How does a binder hold on to a surface where long, charged side chains surround a few hydrophobic ones? Burying nonpolar groups can pay, but every charge or backbone group that loses its water needs a new partner. That is the problem at this site on an ArsR family transcriptional regulator from Bacillus, a patch built from helices, strands and a short loop.

The target sequence is: MKCLYTYKKQAEILNKIGHPVRLCILQQLIQRGSCSVTELRNLLGIPQSTTSQHLGVLKSLDIVRCRNEGVMKIYKIYNEEVKRIVTILMKV

The binder is a nanobody, which starts as: QVQLQESGGGLVQAGGSLRLSCAASGSIISDVNGTWYRQAPGKQREWVATMSDNGFITYASSVEGRFTLSRDNAKNTVYLQMNSLKPEDTAVYYCNLRRGAGSYWGQGTQVTVSS

Backbone model:
Amino acid sequence: MKCLYTYKKQAEILNKIGHPVRLCILQQLIQRGSCSVTELRNLLGIPQSTTSQHLGVLKSLDIVRCRNEGVMKIYKIYNEEVKRIVTILMKV
Amino acid sequence: QVQLQESGGGLVQAGGSLRLSCAASGSIISDVNGTWYRQAPGKQREWVATMSDNGFITYASSVEGRFTLSRDNAKNTVYLQMNSLKPEDTAVYYCNLRRGAGSYWGQGTQVTVSS
């Protein structure tokens, strides 16, 4: 049934953002527009390696992208539909 | 060097309106994220609203429908229109502009809403 393949990417995106830490990361990126890994670590109160692992998951699905600014990596939400979804969730 | 000046705070009765301004000097306001925070005495700083660098606007649930964020790039200024003010909105309001790793803060402007 072709319907089962139509939503595979969307379902994976929803599955990957459906994690408390990753939702918190996305919330901070919405509220601040962009963040470094160090800023996210400090805001969330978790290890930097853990923060980077969660960012890696989001980056692998093109939900977030980073750019280098000097020695820092600056992340922001790239997927505008994810931004809208998380904004709705922040109101609940 | 970017310098921010907030203005437009003051004393207003509940139900009233104020318009806060955050004027930036030096750097271009385009390609920045503009955020308002507020802090009441003895409380933690609270996020109010953000305009992202692509123009997407997000509000805290406590202010949505009452506050409106806007920007005037020609004047290098971000505005927060606050309507239907409540005593709970009493706080020092801070403007924050972010561009990449840069983060710039204003000095804050007092908003006091009397009942």

Residues are numbered sequentially along each chain, not by an antibody scheme. The structures are computed, and every effect on binding comes from calculation rather than experiment. Each round makes replacements in the incumbent, the best design so far, and is judged against it.

What happens with N54→L, in the binder's CDR2? The variant is predicted to bind worse, so the starting design stays. N54 hydrogen-bonds to the target's E80, while the leucine variant cannot be placed on the target with confidence. A purely nonpolar side chain is probably a poor neighbor for this charged patch.

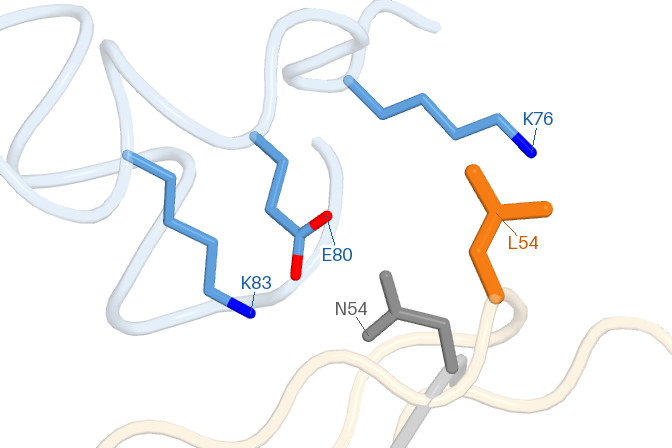
N54→L near the target's K76, E80 and K83, with the old side chain in gray, the new one in orange and target residues in blue. Here and below, any dashes link polar atoms that lie close in one sampled model; the discussion ignores those that don't recur across predictions.

And if S52→M and F56→Y are made together in CDR2? Computed binding goes up, and the pair enters the incumbent. S52 only grazes the target's K83, whereas methionine reaches far enough to pack against both I30 and K83. Tyrosine keeps phenylalanine's contact with K83 and adds a hydrogen bond to the target's T87, although packing on R84 is absent from this model. Better filling and a new polar bond are both plausible contributors, and this round cannot divide the credit.

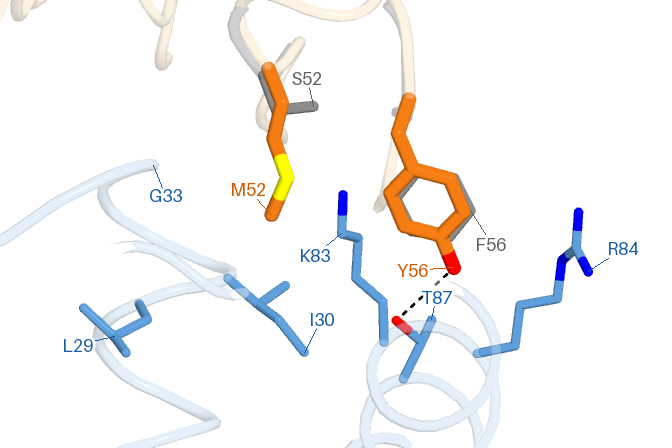
S52→M and F56→Y with the target's L29, I30, G33, K83, R84 and T87.

What does T58→V, further along CDR2, do? It is expected to reduce affinity sharply and is dropped. T58 rests against the target's I30 and T87; with valine, no reliable bound arrangement emerges. The two side chains are nearly the same shape, so the hydroxyl may matter, but the contacts do not show why.

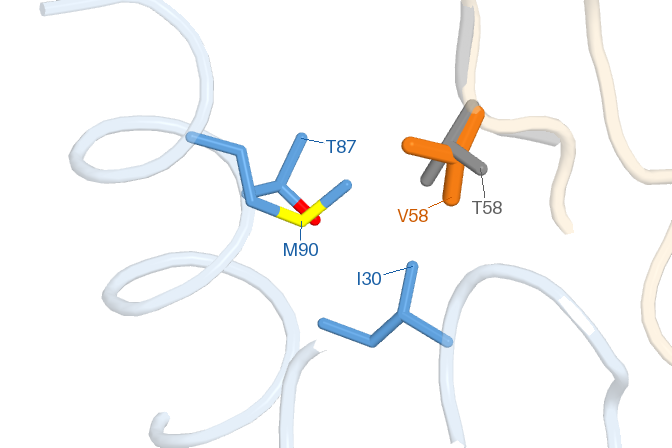
T58→V laid onto the earlier design's pose, with the target's I30, T87 and M90.

How does the binder take T35→L in CDR1 together with T50→V in CDR2? The predicted effect is strongly negative, and neither is kept. Both threonines hydrogen-bond to the backbone of the target's Q31, and T50 also packs against that residue. Leucine and valine have no hydroxyl to offer, and the variant's position becomes uncertain. Leaving target backbone without polar partners is a likely cost, though either replacement could be responsible.

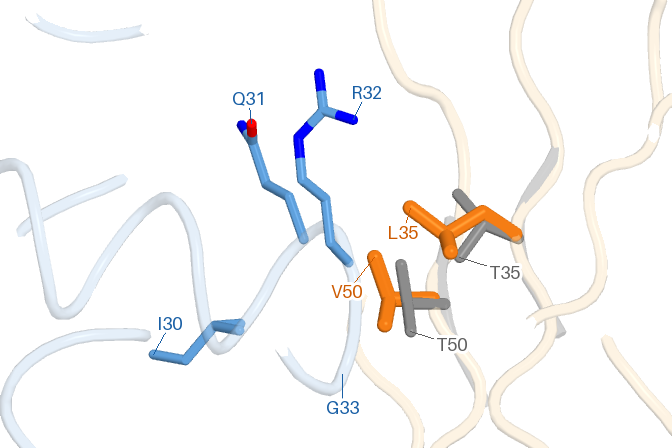
T35→L and T50→V laid onto the earlier design's pose, with the target's I30, Q31, R32 and G33.

What about Y56→L combined with A101→Q in CDR3? This is expected to be a much weaker binder, and the incumbent stands. Leucine gives up the ring that lies on the target's K83 and the hydroxyl that bonds to T87. A101 bonds to the target's E69 through its backbone, which glutamine could do in principle, but with more bulk to accommodate. The model settles on no clear complex, and the two effects cannot be separated.

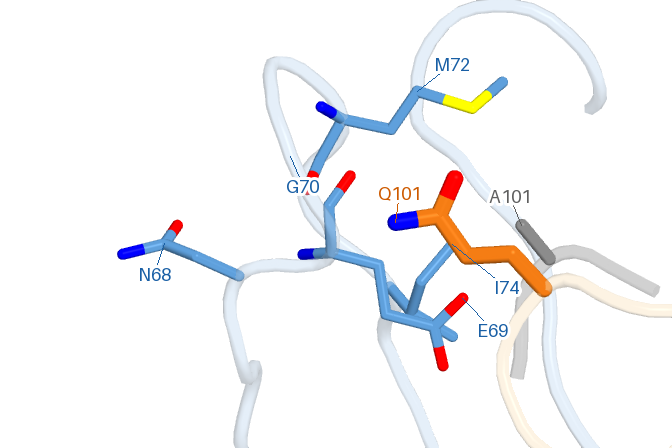
A101→Q laid onto the earlier design's pose, with the target's E69, M72 and I74.

Does S30→E in CDR1 make a difference? Computed binding is essentially unchanged, and serine stays. Neither side chain keeps up any contact with the target, so the added charge apparently has nothing to act on.

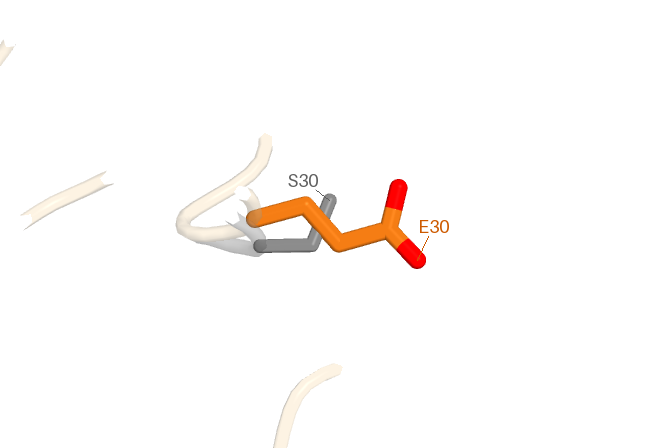
S30→E, with no target residue close enough to be drawn.

What follows from G100→I in CDR3? Computed binding goes down steeply, so glycine remains. G100 lightly brushes the target's S34, R67, E69 and I74, and the isoleucine variant has no dependable pose. Light contact need not mean spare room: a branched side chain may crowd these neighbors or prevent a loop shape that glycine allows.

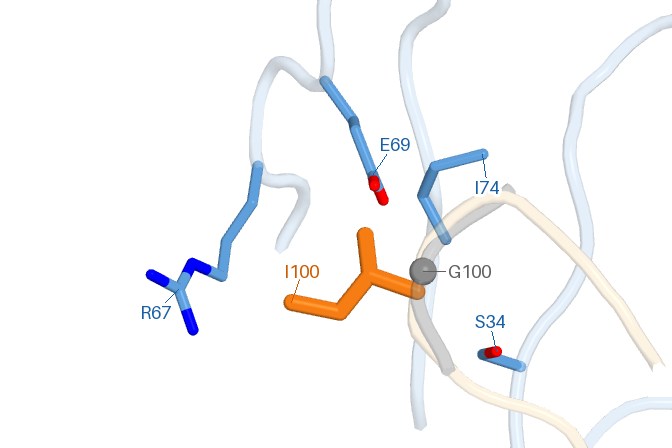
G100→I with the target's S34, R67, E69 and I74.

How does D53→T in CDR2 fare? It is predicted to bind far worse and is set aside. D53 forms a salt bridge with the target's K76. Threonine is polar but uncharged, and its variant finds no convincing fit, which suggests that the charge pair helps anchor the loop.

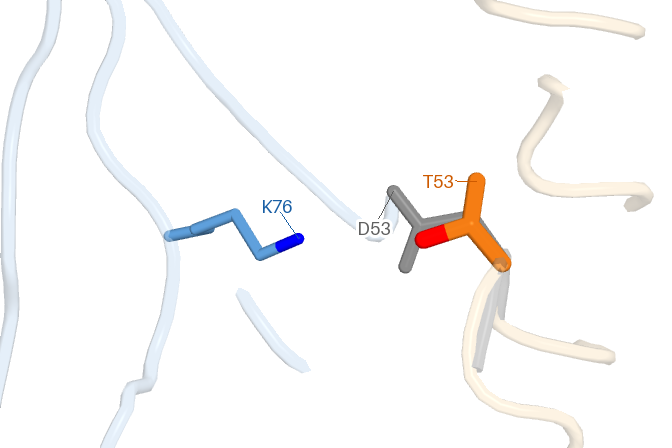
D53→T laid onto the earlier design's pose, with the target's K76.

What if the CDR3 glycine becomes aromatic, with G100→F? The replacement is expected to reduce affinity greatly and is not kept. Glycine's faint contacts give way to a complex that cannot be modelled reliably. A flat ring can lie well against arginine or isoleucine, but there seems to be no way to present one to the target's R67 and I74 from here.

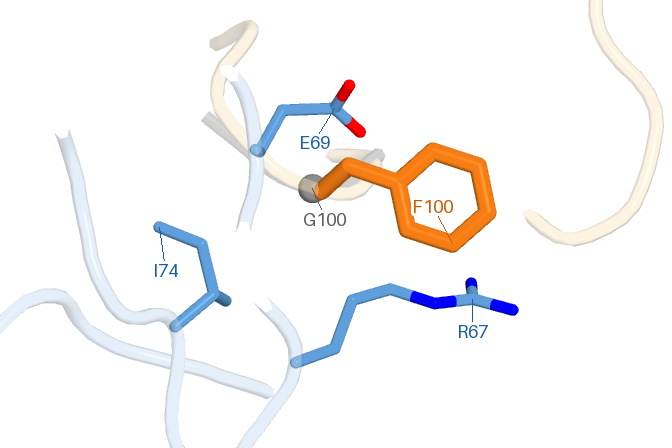
G100→F with the target's R67, E69 and I74.

What is the effect of Y56→D on its own? The predicted effect is negative, and tyrosine stays. Aspartate might pair with the target's K83, but it cannot reproduce the ring's packing on that lysine and is probably too short to reach T87. The variant's placement is too uncertain to show any compensating contact.

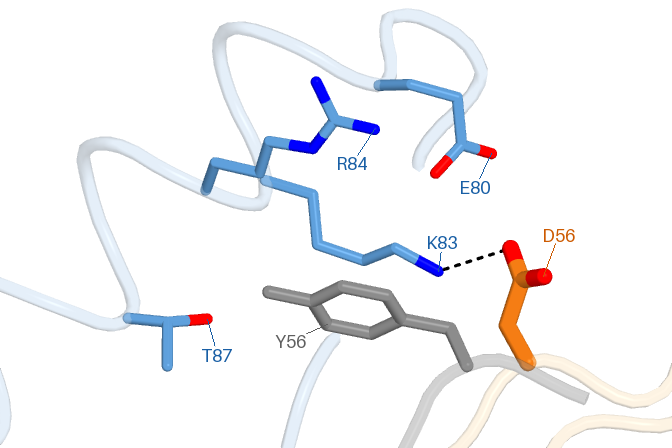
Y56→D with the target's E80, K83, R84 and T87.

How about G100→A, which adds only a methyl group? It too is expected to be a far weaker binder, and is discarded. As with isoleucine and phenylalanine, no trustworthy pose replaces glycine's close approach to the target. Three side chains of very different size all lose heavily, so the position probably needs either glycine's backbone freedom or the absence of any side chain.

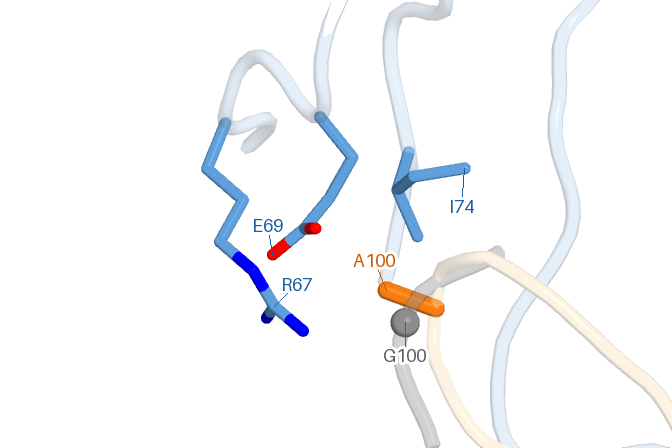
G100→A with the target's R67, E69 and I74.

What comes of R98→S in CDR3? Computed binding drops a long way, so arginine is retained. R98 forms a salt bridge with the target's E39, hydrogen-bonds to the backbone of R32 and S34, and packs against R32 despite their shared positive charge. Serine cannot span these partners, and its variant is not placed convincingly. The network appears to be worth more than the repulsion costs.

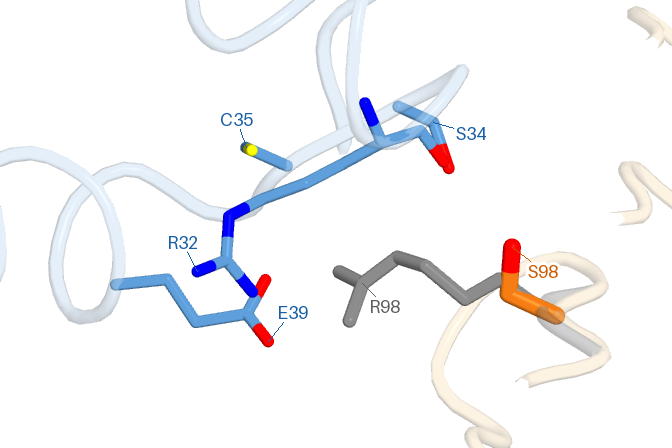
R98→S laid onto the earlier design's pose, with the target's R32, S34, C35 and E39.

And A101→N, made alone? The variant is predicted to bind worse, and alanine stays. The backbone hydrogen bond to the target's E69 needs no side chain, yet with asparagine the binding arrangement becomes doubtful. Together with the glutamine variant, which also carries a second replacement, this tentatively suggests that a small residue suits the spot.

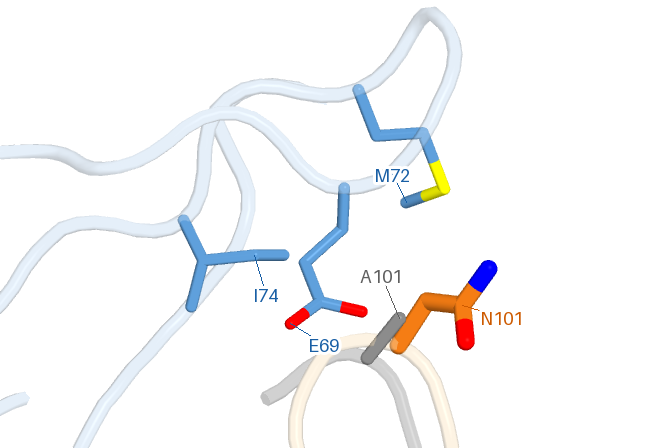
A101→N with the target's E69, M72 and I74.

What does S103→N, later in CDR3, bring? It is expected to enhance affinity, and it joins the incumbent. Neither serine nor asparagine touches the target consistently. Elsewhere, A101 gains packing against the target's E69, and the binder's framework R45 is no longer close to the like-charged R32. A shift in how the loop sits could be responsible, but any such explanation is indirect.

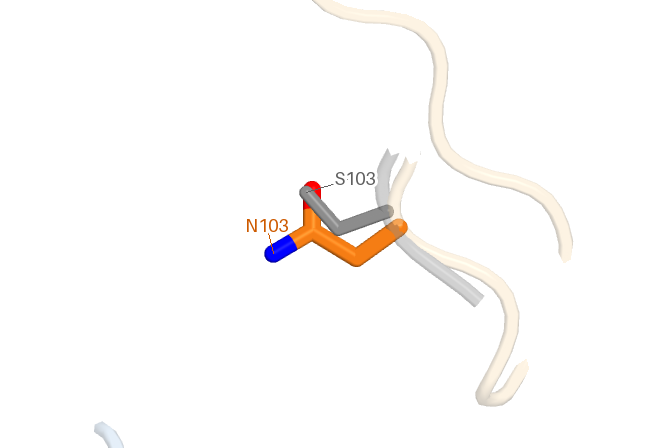
S103→N, with no target residue close enough to be drawn.

Where does N33→D in CDR1 lead? Predicted binding stays about level, so asparagine is kept. Both residues pack on the target's G33, and aspartate adds a salt bridge to K76. That lysine already has the binder's D53 as a partner, so a second acid may earn only enough to pay for shedding its water.

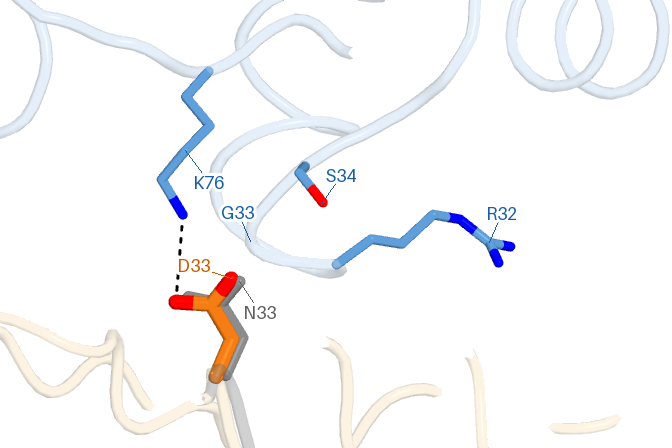
N33→D with the target's R32, G33, S34 and K76.

What does Y56→D do now that the incumbent carries N103? Computed binding goes down, this time by a large margin, and tyrosine again stays. In this incumbent, Y56 packs on the target's K83 and R84 and hydrogen-bonds to T87. Aspartate does form a salt bridge with K83, but it loses those contacts and sits near the like-charged E80. The charge pair seems a poor exchange for the ring and its hydroxyl.

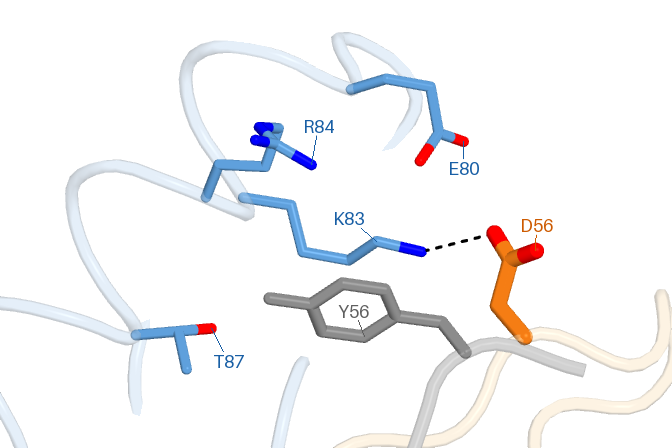
Y56→D with the target's E80, K83, R84 and T87.

And the longer acid, Y56→E? It is predicted to bind much worse and is also dropped. Glutamate has more reach but no broad face to lay against the target's K83 and R84, and no well-defined complex results. The losses with both acids, and with leucine in its paired round, are consistent with a preference for an aromatic ring.

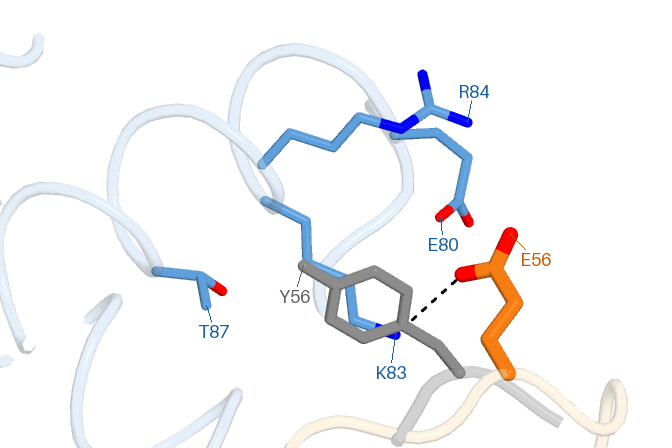
Y56→E with the target's E80, K83, R84 and T87.

What happens with N54→D in CDR2? This is expected to be a much stronger binder, and it becomes the incumbent. Asparagine's hydrogen bond to the target's E80 is exchanged for a salt bridge with K83, although the new acid lies near E80. Aspartate makes those same charge contacts at position 56 with the opposite result. The likely difference is that here it engages the lysine while Y56 stays in place.

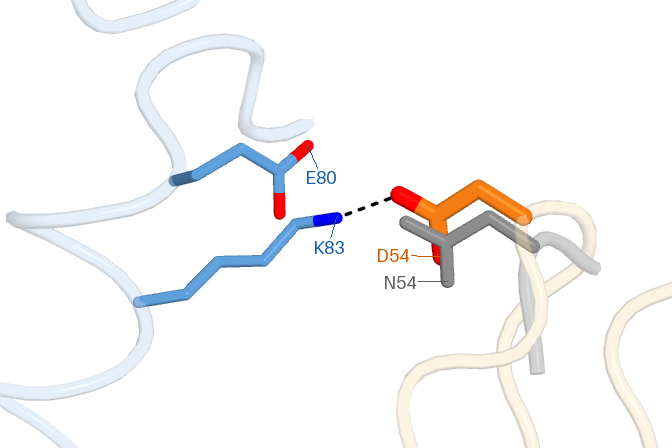
N54→D with the target's E80 and K83.

What do I28→T and I29→V do together in CDR1? The predicted effect is roughly neutral, so both isoleucines stay. Neither position makes lasting contact with the target, before or after. The binder's T58 loses its packing on the target's T87, with no evident consequence for computed binding.

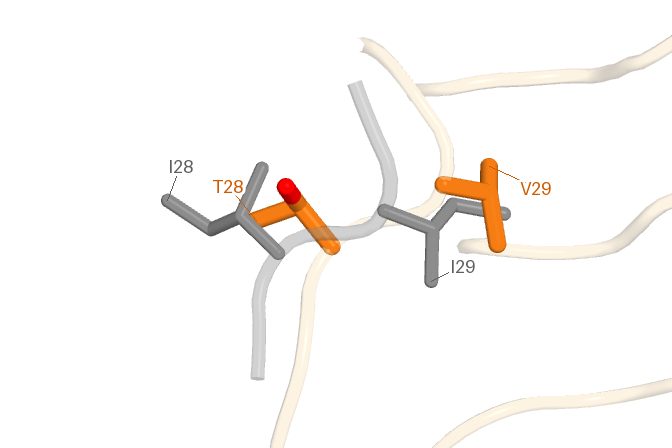
I28→T and I29→V, with no target residue close enough to be drawn.

The best design overall carries S52→M, N54→D, F56→Y and S103→N. It is predicted to bind far better than the starting nanobody, with moderate confidence in the modelled interface. R45 is back near the target's R32 in this model, so that separation is not a lasting feature.

Its sequence is: QVQLQESGGGLVQAGGSLRLSCAASGSIISDVNGTWYRQAPGKQREWVATMMDDGYITYASSVEGRFTLSRDNAKNTVYLQMNSLKPEDTAVYYCNLRRGAGNYWGQGTQVTVSS

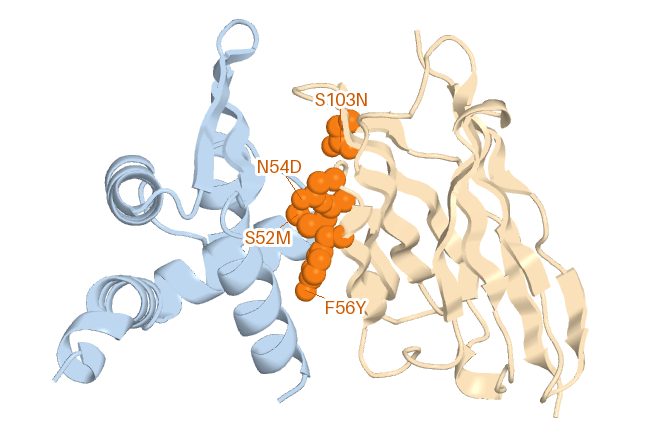
The whole final complex, with the target in pale blue, the binder in pale orange and the side chains that differ from the start as orange spheres.

So what does this target want from a binder? In CDR2, the predictions favor aspartates at 53 and 54 for the target's K76 and K83. They favor methionine at 52 and tyrosine at 56, adopted as a pair, to pack around I30 and K83 and bond to T87, along with threonine at 58. Threonines at 35 and 50, tested only together, supply hydroxyls to the backbone of the target's Q31. The binder's framework adds W47 against Q31 and M90, and E64 opposite K91, though neither is varied.

In CDR3, the predictions favor arginine at 98 to reach the target's E39 and the backbone of S34, glycine at 100, a small residue at 101 beside E69, and asparagine at 103, which seems to act indirectly. They argue against any side chain at 100, nonpolar substitutes for the polar interface residues, and trading the ring at 56 for an acid. The replacements at 28 to 30 and the extra acid at 33 change little. In these models, a new salt bridge pays best when it reaches an unpaired target charge and leaves the existing packing intact.